# Designing a Minibinder Against the CRISPR Protein Cmr5

The target is Cmr5, a CRISPR type III-B/RAMP module-associated protein from a Chloroflexota bacterium, and a small subunit of an RNA-targeting CRISPR complex.

Target sequence: MNNLDKRAAQTAQKIVAQTLESKSSEVDNLATKALGVLQAQGVYAATLFLYSRTGKADKAIAPVIRGELLNLVPPLAPGATAPADEAQAALSFVTEHIAGDLDTLLLVKQVWEQTLIYVRYGAKARG

The binder is a 93-residue helical minibinder, and this starting design is the first parent sequence: DENEEAFDELVERLGKFERLLEIFLEEIEKTGGDPEERRRIVRSFLKIALKLPEGFEKKAEKIIEKVDEEALELVEIAMEVLLEIIEKYAELL

Folding the sequences together gives this model.
């Protein structure tokens, strides 16, 4: 086990540090919504959700969250390289490297979930 | 925002597809590698999964009437991904 909890916490710290120009409440809100989508509907849905926000605040924050979530995957999926920050590349990456194996799919859901929880805590602590 | 509402509907549909995929993967593991059982499960999955793109396309047609041209590309990408997923899992046969 590669200490997924530690990786989630470190990734959340990167997200919080990269979103300092956004209000902490806006980071918390988007992370909360993404977490809800992930828990209710899974990895594909959470990915599409983070590519489909239209509000100004969300557009500043979503690329940071989705980029760091996708960066968590290559250590869990041999041969994977993080995709370009484009919806098609990211969704195809989920198909190719995450959703082909149940263990990988469940690990990614788990580490993304924990990361988003820590983002909420980090955003609240920051502001 | 009308675009976000349309995308939230697509998000829900991808979630249903992913739940079906999880069930499929669980059933494949239960076969223990038996080729005949695996083929039977994949055929059952494909019958169900191929209907999801059709329902998705019908919703997309309604969504296309509501979204601007930039949002239309994301709808098309989501549809292509559904087909890509189906093809990937058919290859597990």
């Amino acid at each position: 086990m590669n200490n997924l909890d530690k990786r989630a916490a470190q990734t959340a710290q990167k997200i919080v540090a990269q979103t300092l120009e956004s209000k902490s409440s806006e980071v918390d809100n988007l992370a909360t919504k993404a977490l809800g989508v992930l828990q209710a509907q899974g990895v594909y849905a959470a990915t599409l959700f983070l590519y489909s926000r239209t509000g100004k605040a969300d557009k500043a924050i979503a690329p940071v969250i989705r980029g760091e979530l996708l960066n968590l995957v290559p250590p869990l999926a041999p041969g994977a390289t993080a995709p370009a920050d484009e919806a098609q590349a990211a969704l195809s990456f989920v198909t190719e490297h995450i959703a082909g194996d149940l263990d990988t799919l469940l690990l990614v859901k788990q580490v993304w979930e924990q990361t988003l929880i820590y983002v909420r805590y980090g955003a609240k602590a920051r502001g | 925002d009308e675009n976000e509402e349309a995308f939230d509907e697509l998000v829900e549909r991808l979630g249903k597809f992913e739940r079906l995929l999880e069930i499929f993967l669980e059933e494949i593991e239960k076969t223990g590698g038996d080729p005949e059982e695996r083929r039977r499960i994949v055929r059952s999955f494909l019958k169900i999964a191929l209907k999801l793109p059709e329902g998705f396309e019908k919703k997309a047609e309604k969504i296309i009437e509501k979204v601007d041209e930039e949002a239309l590309e994301l709808v098309e990408i989501a549809m292509e991904v559904l087909l890509e997923i189906i093809e990937k899992y058919a290859e597990l046969l």

The site on the target is mostly helical. Its center is greasy, with Tyr44, Leu48, Leu91, Leu102 and Leu105. Charged residues sit around it: Lys59 and Lys109 are positive, Asp58 and Asp103 negative. Two loop stretches complete it, one running from Ser52 to Gly55 and the other holding Ala99 and Gly100. The binder covers this surface with its helices 1 and 3, while helix 2 makes no steady contact.

Structures and effects alike are computed, not measured: each effect comes from comparing a prediction model's interface scores for mutant and parent. Whether any of these designs binds in reality is unknown.

## 1. Ala71 and Val81

It is tyrosine in place of Ala71 together with histidine in place of Val81 that is being evaluated, and the resulting mutant is predicted to be a looser binder than the parent sequence, which stays unchanged. Both positions are on helix 3. Ala71 has no steady contact, whereas Tyr71 packs on the target's Thr54. Val81 packs on the target's Tyr44 and Leu91; His81 keeps both and adds Ser92 and Thr95. Elsewhere, binder Leu14 loses target Leu48 and Glu84 loses its hydrogen bond to Ser92. These losses may outweigh the gains, though the pair cannot be separated.

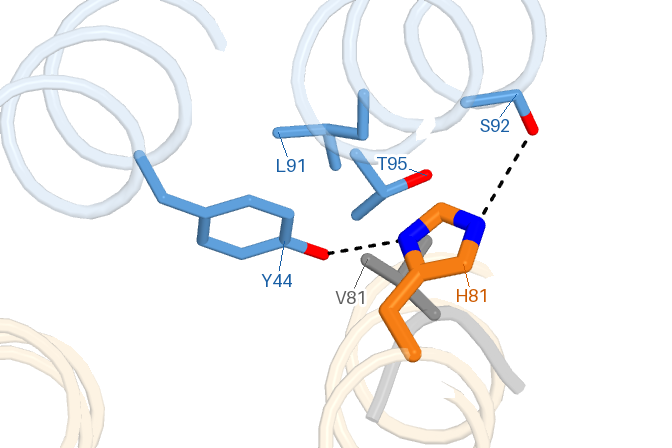
Histidine in place of Val81, near target residues Tyr44, Leu91, Ser92 and Thr95; the old side chain is gray, the new one orange and the target's residues blue. The close-ups each come from a single predicted structure, whose polar contacts are dashed; the discussion ignores those that don't recur across predictions.

## 2. Lys88

Following glutamine in place of Lys88, binding to the target is predicted to be reduced, and the parent sequence stands. Lys88, on helix 3, lies at the edge of the interface, lightly touching the target's Thr95 and Glu96. Gln88 reaches only Thr95. A plausible reason is charge: lysine can attract Glu96, and neutral glutamine cannot do so as strongly.

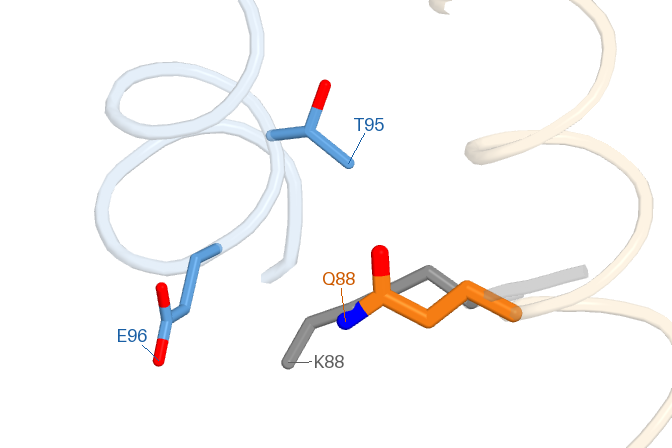
Glutamine in place of Lys88, near target residues Thr95 and Glu96.

## 3. Phe7

Evaluated here is lysine in place of Phe7. This mutant is predicted to bind much more weakly than the parent sequence, which is kept. Phe7, on helix 1, packs on the target's Ser52. The model cannot place Lys7 with confidence, so no contact can be claimed for it. The positive charge probably sits poorly so close to the target's Arg53.

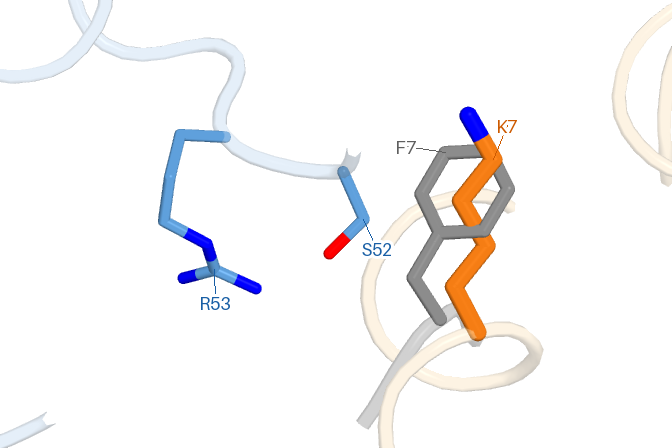
Lysine in place of Phe7, near target residues Ser52 and Arg53.

## 4. Phe7 and Glu29

The complex between the target and the mutant with leucine in place of Phe7 and arginine in place of Glu29 is predicted to be tighter than the parent's, so this mutant becomes the parent sequence. Leu7 still packs on the target's Ser52. Further along helix 1, Glu29 packs on the target's Leu102 but holds its negative charge close to Asp103. Arg29 keeps the packing and forms a salt bridge with Asp103. Replacing repulsion with attraction probably helps, although the two mutations are not tested apart.

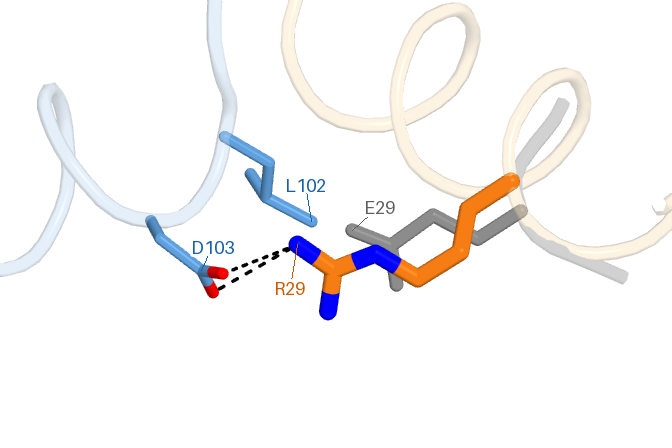
Arginine in place of Glu29, near target residues Leu102 and Asp103.

## 5. Glu22 and Arg29

The prediction for isoleucine in place of Glu22 with serine in place of Arg29 is badly impaired binding to the target; the parent sequence remains. Glu22, on helix 1, packs on the target's Leu105 and pairs with Lys109. Ile22 keeps only the packing. Ser29 loses both Leu102 and the salt bridge with Asp103. Two charge pairs disappear together, which likely accounts for much of the drop.

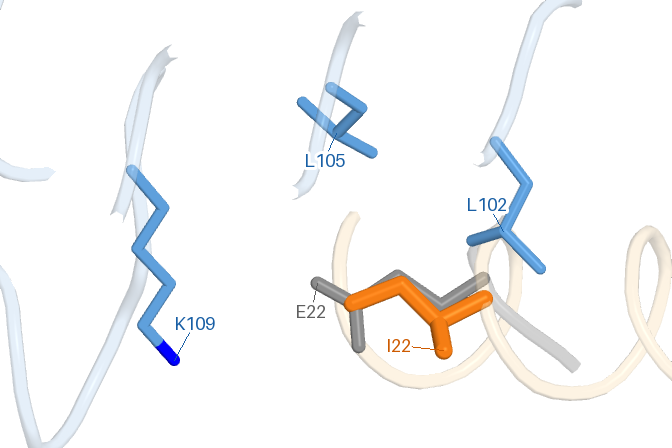
Isoleucine in place of Glu22, near target residues Leu102, Leu105 and Lys109.

## 6. Glu18 and Glu80

It is methionine in place of Glu18 and serine in place of Glu80 that are being evaluated, and the resulting mutant is predicted to be a far looser binder than the parent sequence, which is retained. On helix 1, Glu18 packs along the target's Gly42, Val43 and Tyr44 and hydrogen-bonds to the backbone of the last two. Met18 packs on Tyr44 and Ala99 but makes no such bonds. On helix 3, Glu80 loses its hydrogen bond to the target's Gln88 on becoming serine. Methionine's nonpolar side chain is a poor substitute where backbone needs a polar partner, which may be part of the cause.

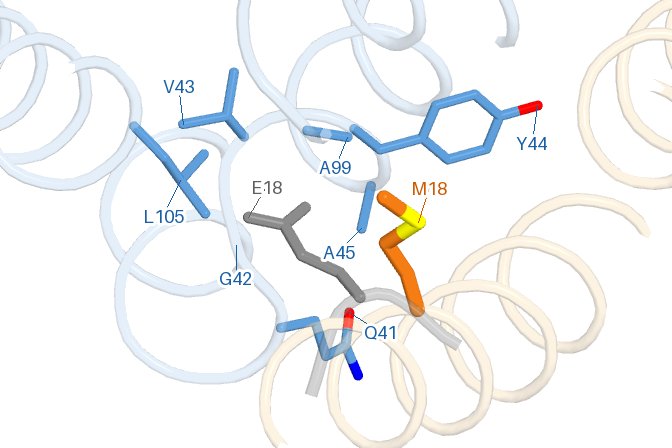
Methionine in place of Glu18, near target residues Gln41, Gly42, Val43, Tyr44, Ala45, Ala99 and Leu105.

## 7. Leu10 and Ile77

Following phenylalanine in place of both Leu10 and Ile77, binding to the target is predicted to be greatly reduced, and the parent sequence carries on. Leu10, on helix 1, lies lightly against the target's Leu48; Ile77, on helix 3, packs on Ala87 and Gln88. Neither phenylalanine is placed with confidence. The larger rings may be too bulky for these spots, but the contacts cannot confirm it.

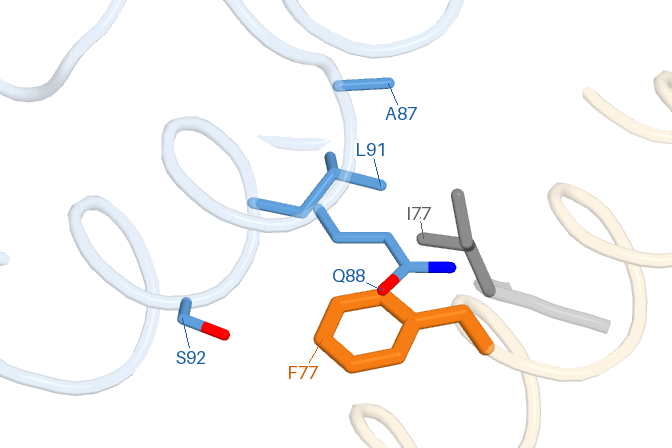
Phenylalanine in place of Ile77, near target residues Ala87, Gln88, Leu91 and Ser92.

## 8. Leu21

Evaluated next is histidine in place of Leu21. This mutant is predicted to bind more strongly than the parent sequence, and replaces it. Leu21, on helix 1, only grazes the target's Tyr44 and Ala99, while His21 packs on Ala99. Binder Glu18 and Lys88 also gain hydrogen bonds to the backbone of target residues Ala45 and Thr95, although Tyr89 loses its own to Ala99. Histidine, both aromatic and polar, may suit this mixed helix-and-loop surface better than leucine.

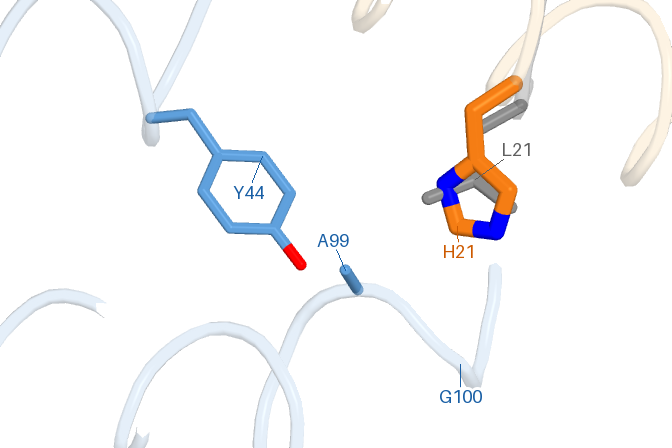
Histidine in place of Leu21, near target residues Tyr44, Ala99 and Gly100.

## 9. Glu22 and Arg29

The complex between the target and the mutant with aspartate in place of Glu22 and leucine in place of Arg29 is predicted to be much less tight than the parent's, so the parent sequence is unchanged. Asp22 has the same charge as glutamate but a shorter side chain; it only brushes the target's Gln41 and Leu105 and no longer pairs with Lys109. Leu29 still packs on Leu102 but cannot pair with Asp103. Packing without the charge pairs appears insufficient.

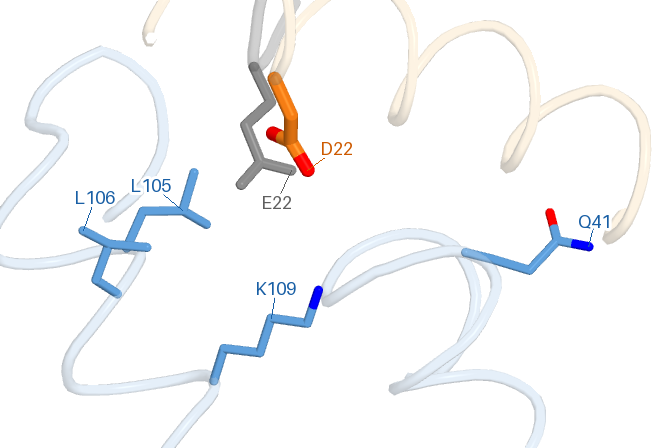
Aspartate in place of Glu22, near target residues Gln41, Leu105, Leu106 and Lys109.

## 10. Leu14 and Arg29

The prediction for valine in place of Leu14 with glutamate in place of Arg29 is impaired binding to the target, and the parent sequence holds. On helix 1, Val14 packs on the target's Tyr44 and Leu48, just as Leu14 does. Glu29 still packs on Leu102 but brings a negative charge back beside Asp103. That renewed repulsion is the likelier cause, though the pair is tested only as a unit.

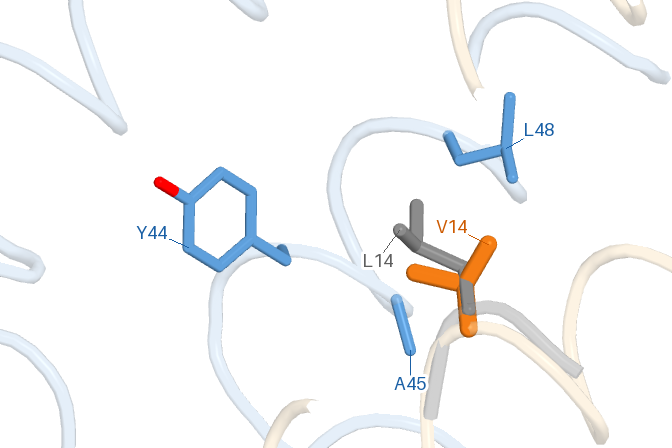
Valine in place of Leu14, near target residues Tyr44, Ala45 and Leu48.

## 11. Ala71 and Val81, in a new parent

It is tyrosine in place of Ala71 with histidine in place of Val81 that is being evaluated again, now in a parent carrying Leu7, His21 and Arg29, and the resulting mutant is predicted to be a tighter binder than that parent sequence, which it succeeds. Tyr71 again packs on the target's Thr54. His81 packs on Tyr44 and Thr95 and hydrogen-bonds to Thr95, giving up Leu91. His21 gains a hydrogen bond to the backbone of Ala99. The same pair fared worse in the first mutant, so its effect seems to depend on its surroundings; the contacts do not show which change matters.

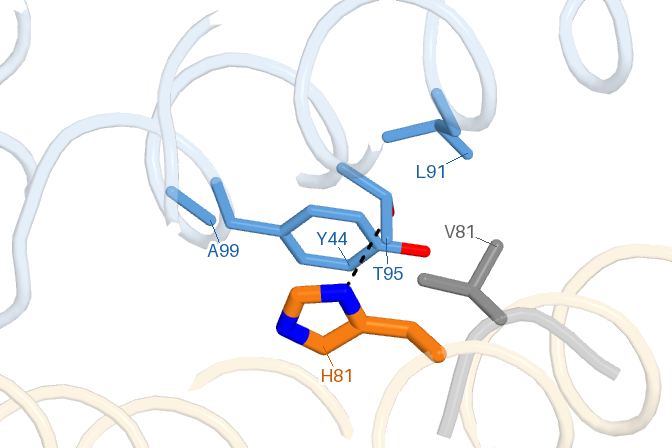
Histidine in place of Val81, near target residues Tyr44, Leu91, Thr95 and Ala99.

## 12. Leu14 and Glu26

Following valine in place of Leu14 and lysine in place of Glu26, binding to the target is predicted to be enhanced, and this mutant is the new parent sequence. Leu14 packs on the target's Tyr44; Val14 packs on both Tyr44 and Leu48. Lys26, also on helix 1, packs on Leu102 as Glu26 does. A positive charge may suit this neighborhood, which includes the target's Asp103, but the two mutations share any credit.

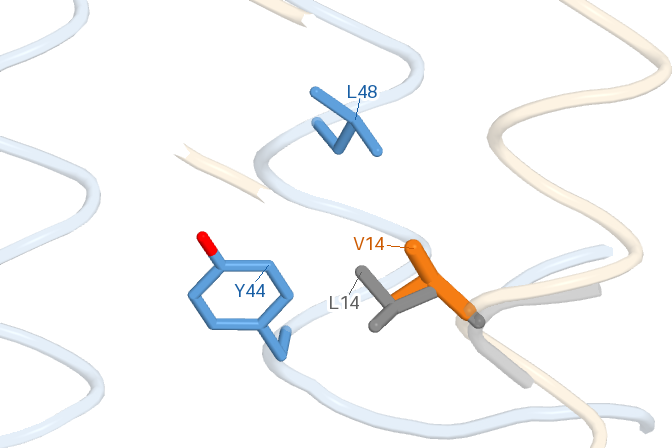
Valine in place of Leu14, near target residues Tyr44 and Leu48.

## 13. Ile48 and Leu83

Evaluated together are glutamate in place of Ile48, on helix 2, and lysine in place of Leu83, on helix 3. This mutant is predicted to bind about as strongly as the parent sequence, which stays. Neither position has a steady target contact before or after. Tyr71 gains a hydrogen bond to the target's Lys59, with no visible benefit overall.

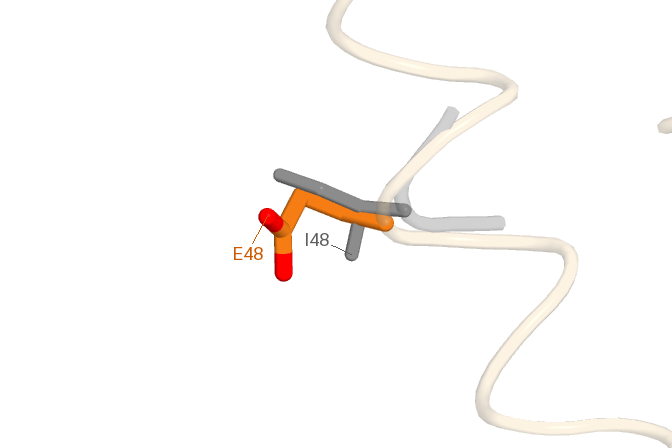
Glutamate in place of Ile48, with no target residue close enough to be drawn.

## 14. Ile23 and Ile28

The complex between the target and the mutant with glutamate in place of Ile23 and leucine in place of Ile28 is predicted to be about as tight as the parent's, and the parent sequence is kept. Both residues are on helix 1, yet neither has a steady target contact in either version. With no contact altered, a flat result is unsurprising.

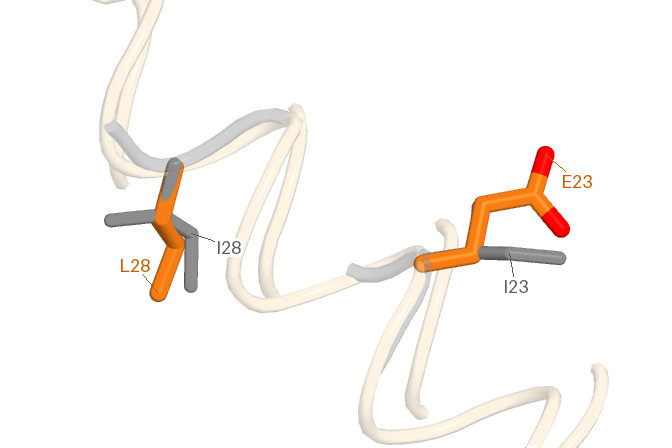
Glutamate in place of Ile23 and leucine in place of Ile28, with no target residue close enough to be drawn.

## 15. Glu18 and Glu22

The prediction for asparagine in place of Glu18 with aspartate in place of Glu22 is impaired binding to the target; the parent sequence persists. Glu18 packs on the target's Gly42 and Tyr44 and hydrogen-bonds to the backbone of Val43, Tyr44 and Ala45. Asn18 only skims this stretch. Asp22 again loses Lys109. Both new side chains are shorter, which probably leaves them short of their partners.

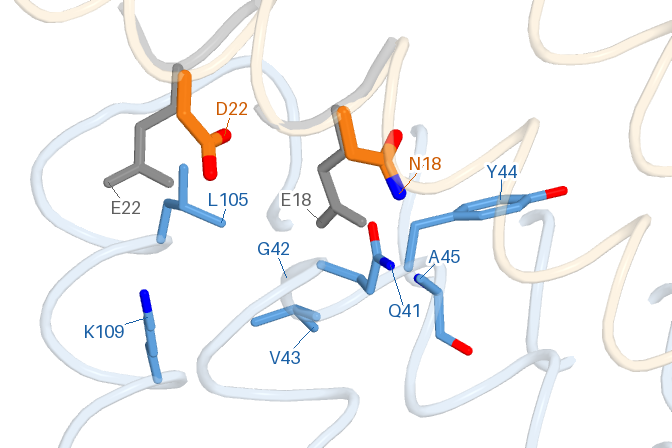
Asparagine in place of Glu18 and aspartate in place of Glu22, near target residues Gln41, Gly42, Val43, Tyr44, Ala45, Leu105 and Lys109.

## 16. Asp1

It is serine in place of Asp1 that is being evaluated, and the resulting mutant is predicted to be about as tight a binder as the parent sequence, which does not change. Asp1, in the loop before helix 1, hydrogen-bonds to the target's Thr54; Ser1 hardly meets it. Meanwhile Tyr71 gains packing on Ser52 and a hydrogen bond to the backbone of Arg53, which may compensate.

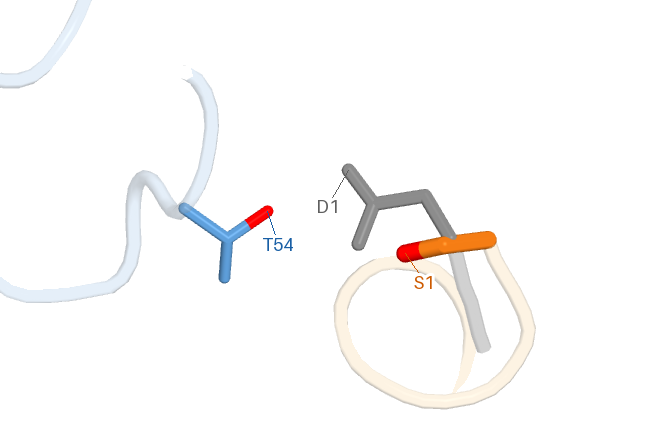
Serine in place of Asp1, near target residue Thr54.

## 17. Pro53

Following lysine in place of Pro53, binding to the target is predicted to be enhanced, and the mutant becomes the parent sequence. Position 53 is on helix 2 and has no steady target contact as either residue. His21 regains its hydrogen bond to the backbone of Ala99, while Arg19 and Leu25 lose packing on Gln41 and Gly100. These mixed, distant shifts do not explain the gain.

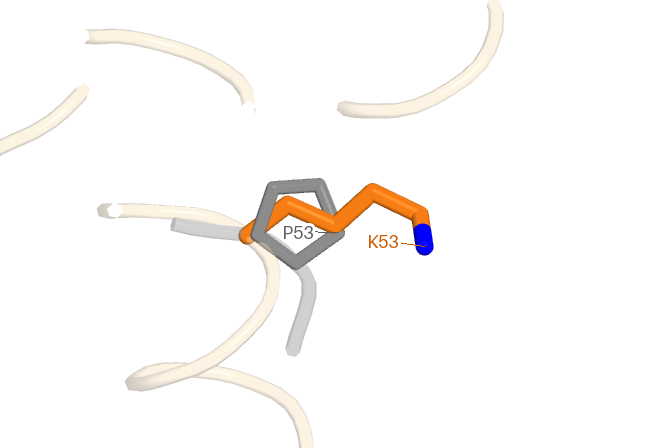
Lysine in place of Pro53, with no target residue close enough to be drawn.

## 18. Ser44 and Glu84

Evaluated here are glutamate in place of Ser44 and serine in place of Glu84. This mutant is predicted to bind about as strongly as the parent sequence, which remains. Position 44, on helix 2, has no steady target contact. On helix 3, Glu84 packs on the target's Thr95, and the smaller Ser84 scarcely reaches it. That packing seems to contribute little.

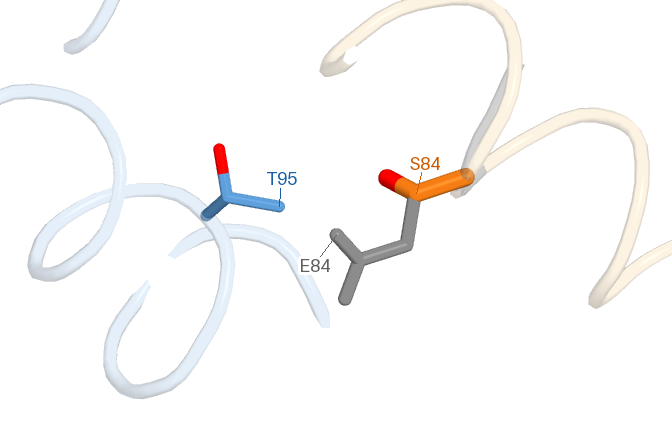
Serine in place of Glu84, near target residue Thr95.

## 19. Leu10 and Ile85

The complex between the target and the mutant with isoleucine in place of Leu10 and aspartate in place of Ile85 is predicted to be less tight than the parent's, so the parent sequence is retained. Leu10 packs on the target's Leu48, a contact that Ile10 nearly loses. On helix 3, Ile85 sits lightly by Thr95 and Ala99, and Asp85 has no steady contact. Weaker greasy packing may be to blame, but the mutations are not separated.

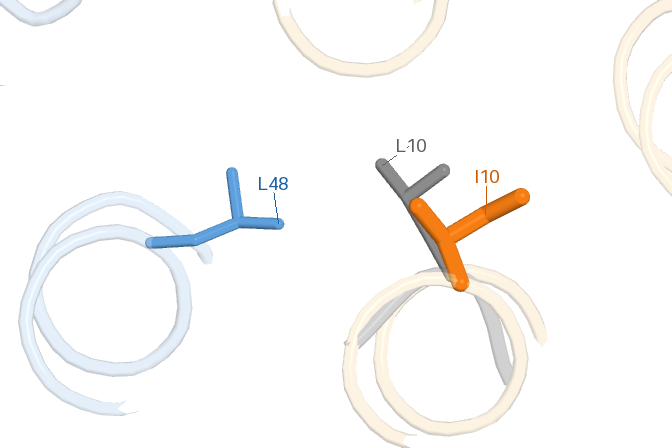
Isoleucine in place of Leu10, near target residue Leu48.

## The final design

The best design overall is the mutant with lysine at position 53, predicted to bind far better than the starting design. Besides Lys53, it carries Leu7, Val14, His21, Lys26, Arg29, Tyr71 and His81.

Final sequence: DENEEALDELVERVGKFERLHEIFLKEIRKTGGDPEERRRIVRSFLKIALKLKEGFEKKAEKIIEKVDEEYLELVEIAMEHLLEIIEKYAELL

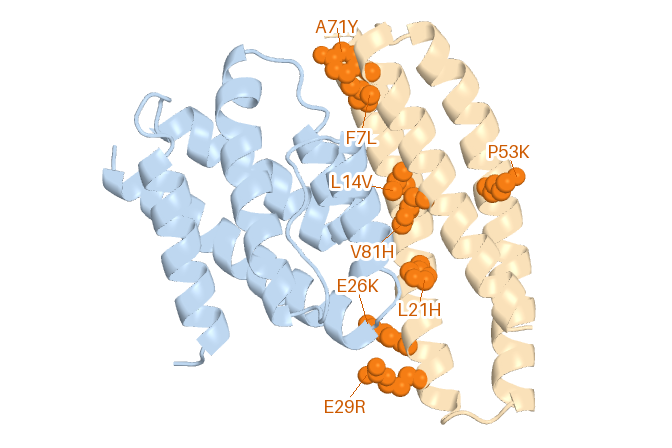
The whole final complex, with the target pale blue, the binder pale orange, and the side chains that differ from the start shown as orange spheres.

## What this target wants from a binder

The predictions favor a helix 1 that combines greasy packing with well-placed charge. Position 7 should be apolar: phenylalanine and leucine both pack on the target's Ser52, while lysine fares far worse. Leucine is the best choice tried at position 10, and valine is acceptable at 14, against Tyr44 and Leu48.

Charge matters most at the far end of the site. Glutamate at 22 pairs with Lys109, and arginine at 29 pairs with Asp103. Every mutant that loses either pair is predicted to be worse, though always alongside a second mutation. Glutamate at 18 also looks valuable, since its side chain bonds to the backbone of residues 43 to 45; methionine and asparagine were both tried there in pairs, and both pairs did worse. Histidine at 21 is favored on its own evidence.

On helix 3, lysine is preferred to glutamine at 88, and isoleucine at 77 is safer than phenylalanine. Tyrosine at 71 and histidine at 81 help only in the later parent, so they should be judged in context. Positions 1 and 84 appear tolerant, as do several that do not touch the target, yet Lys53 shows that a residue away from the interface can still shift the prediction.

What to avoid, then, is a negative charge beside Asp103, a positive one beside Arg53, and a shortened side chain where glutamate must reach Lys109 or the backbone.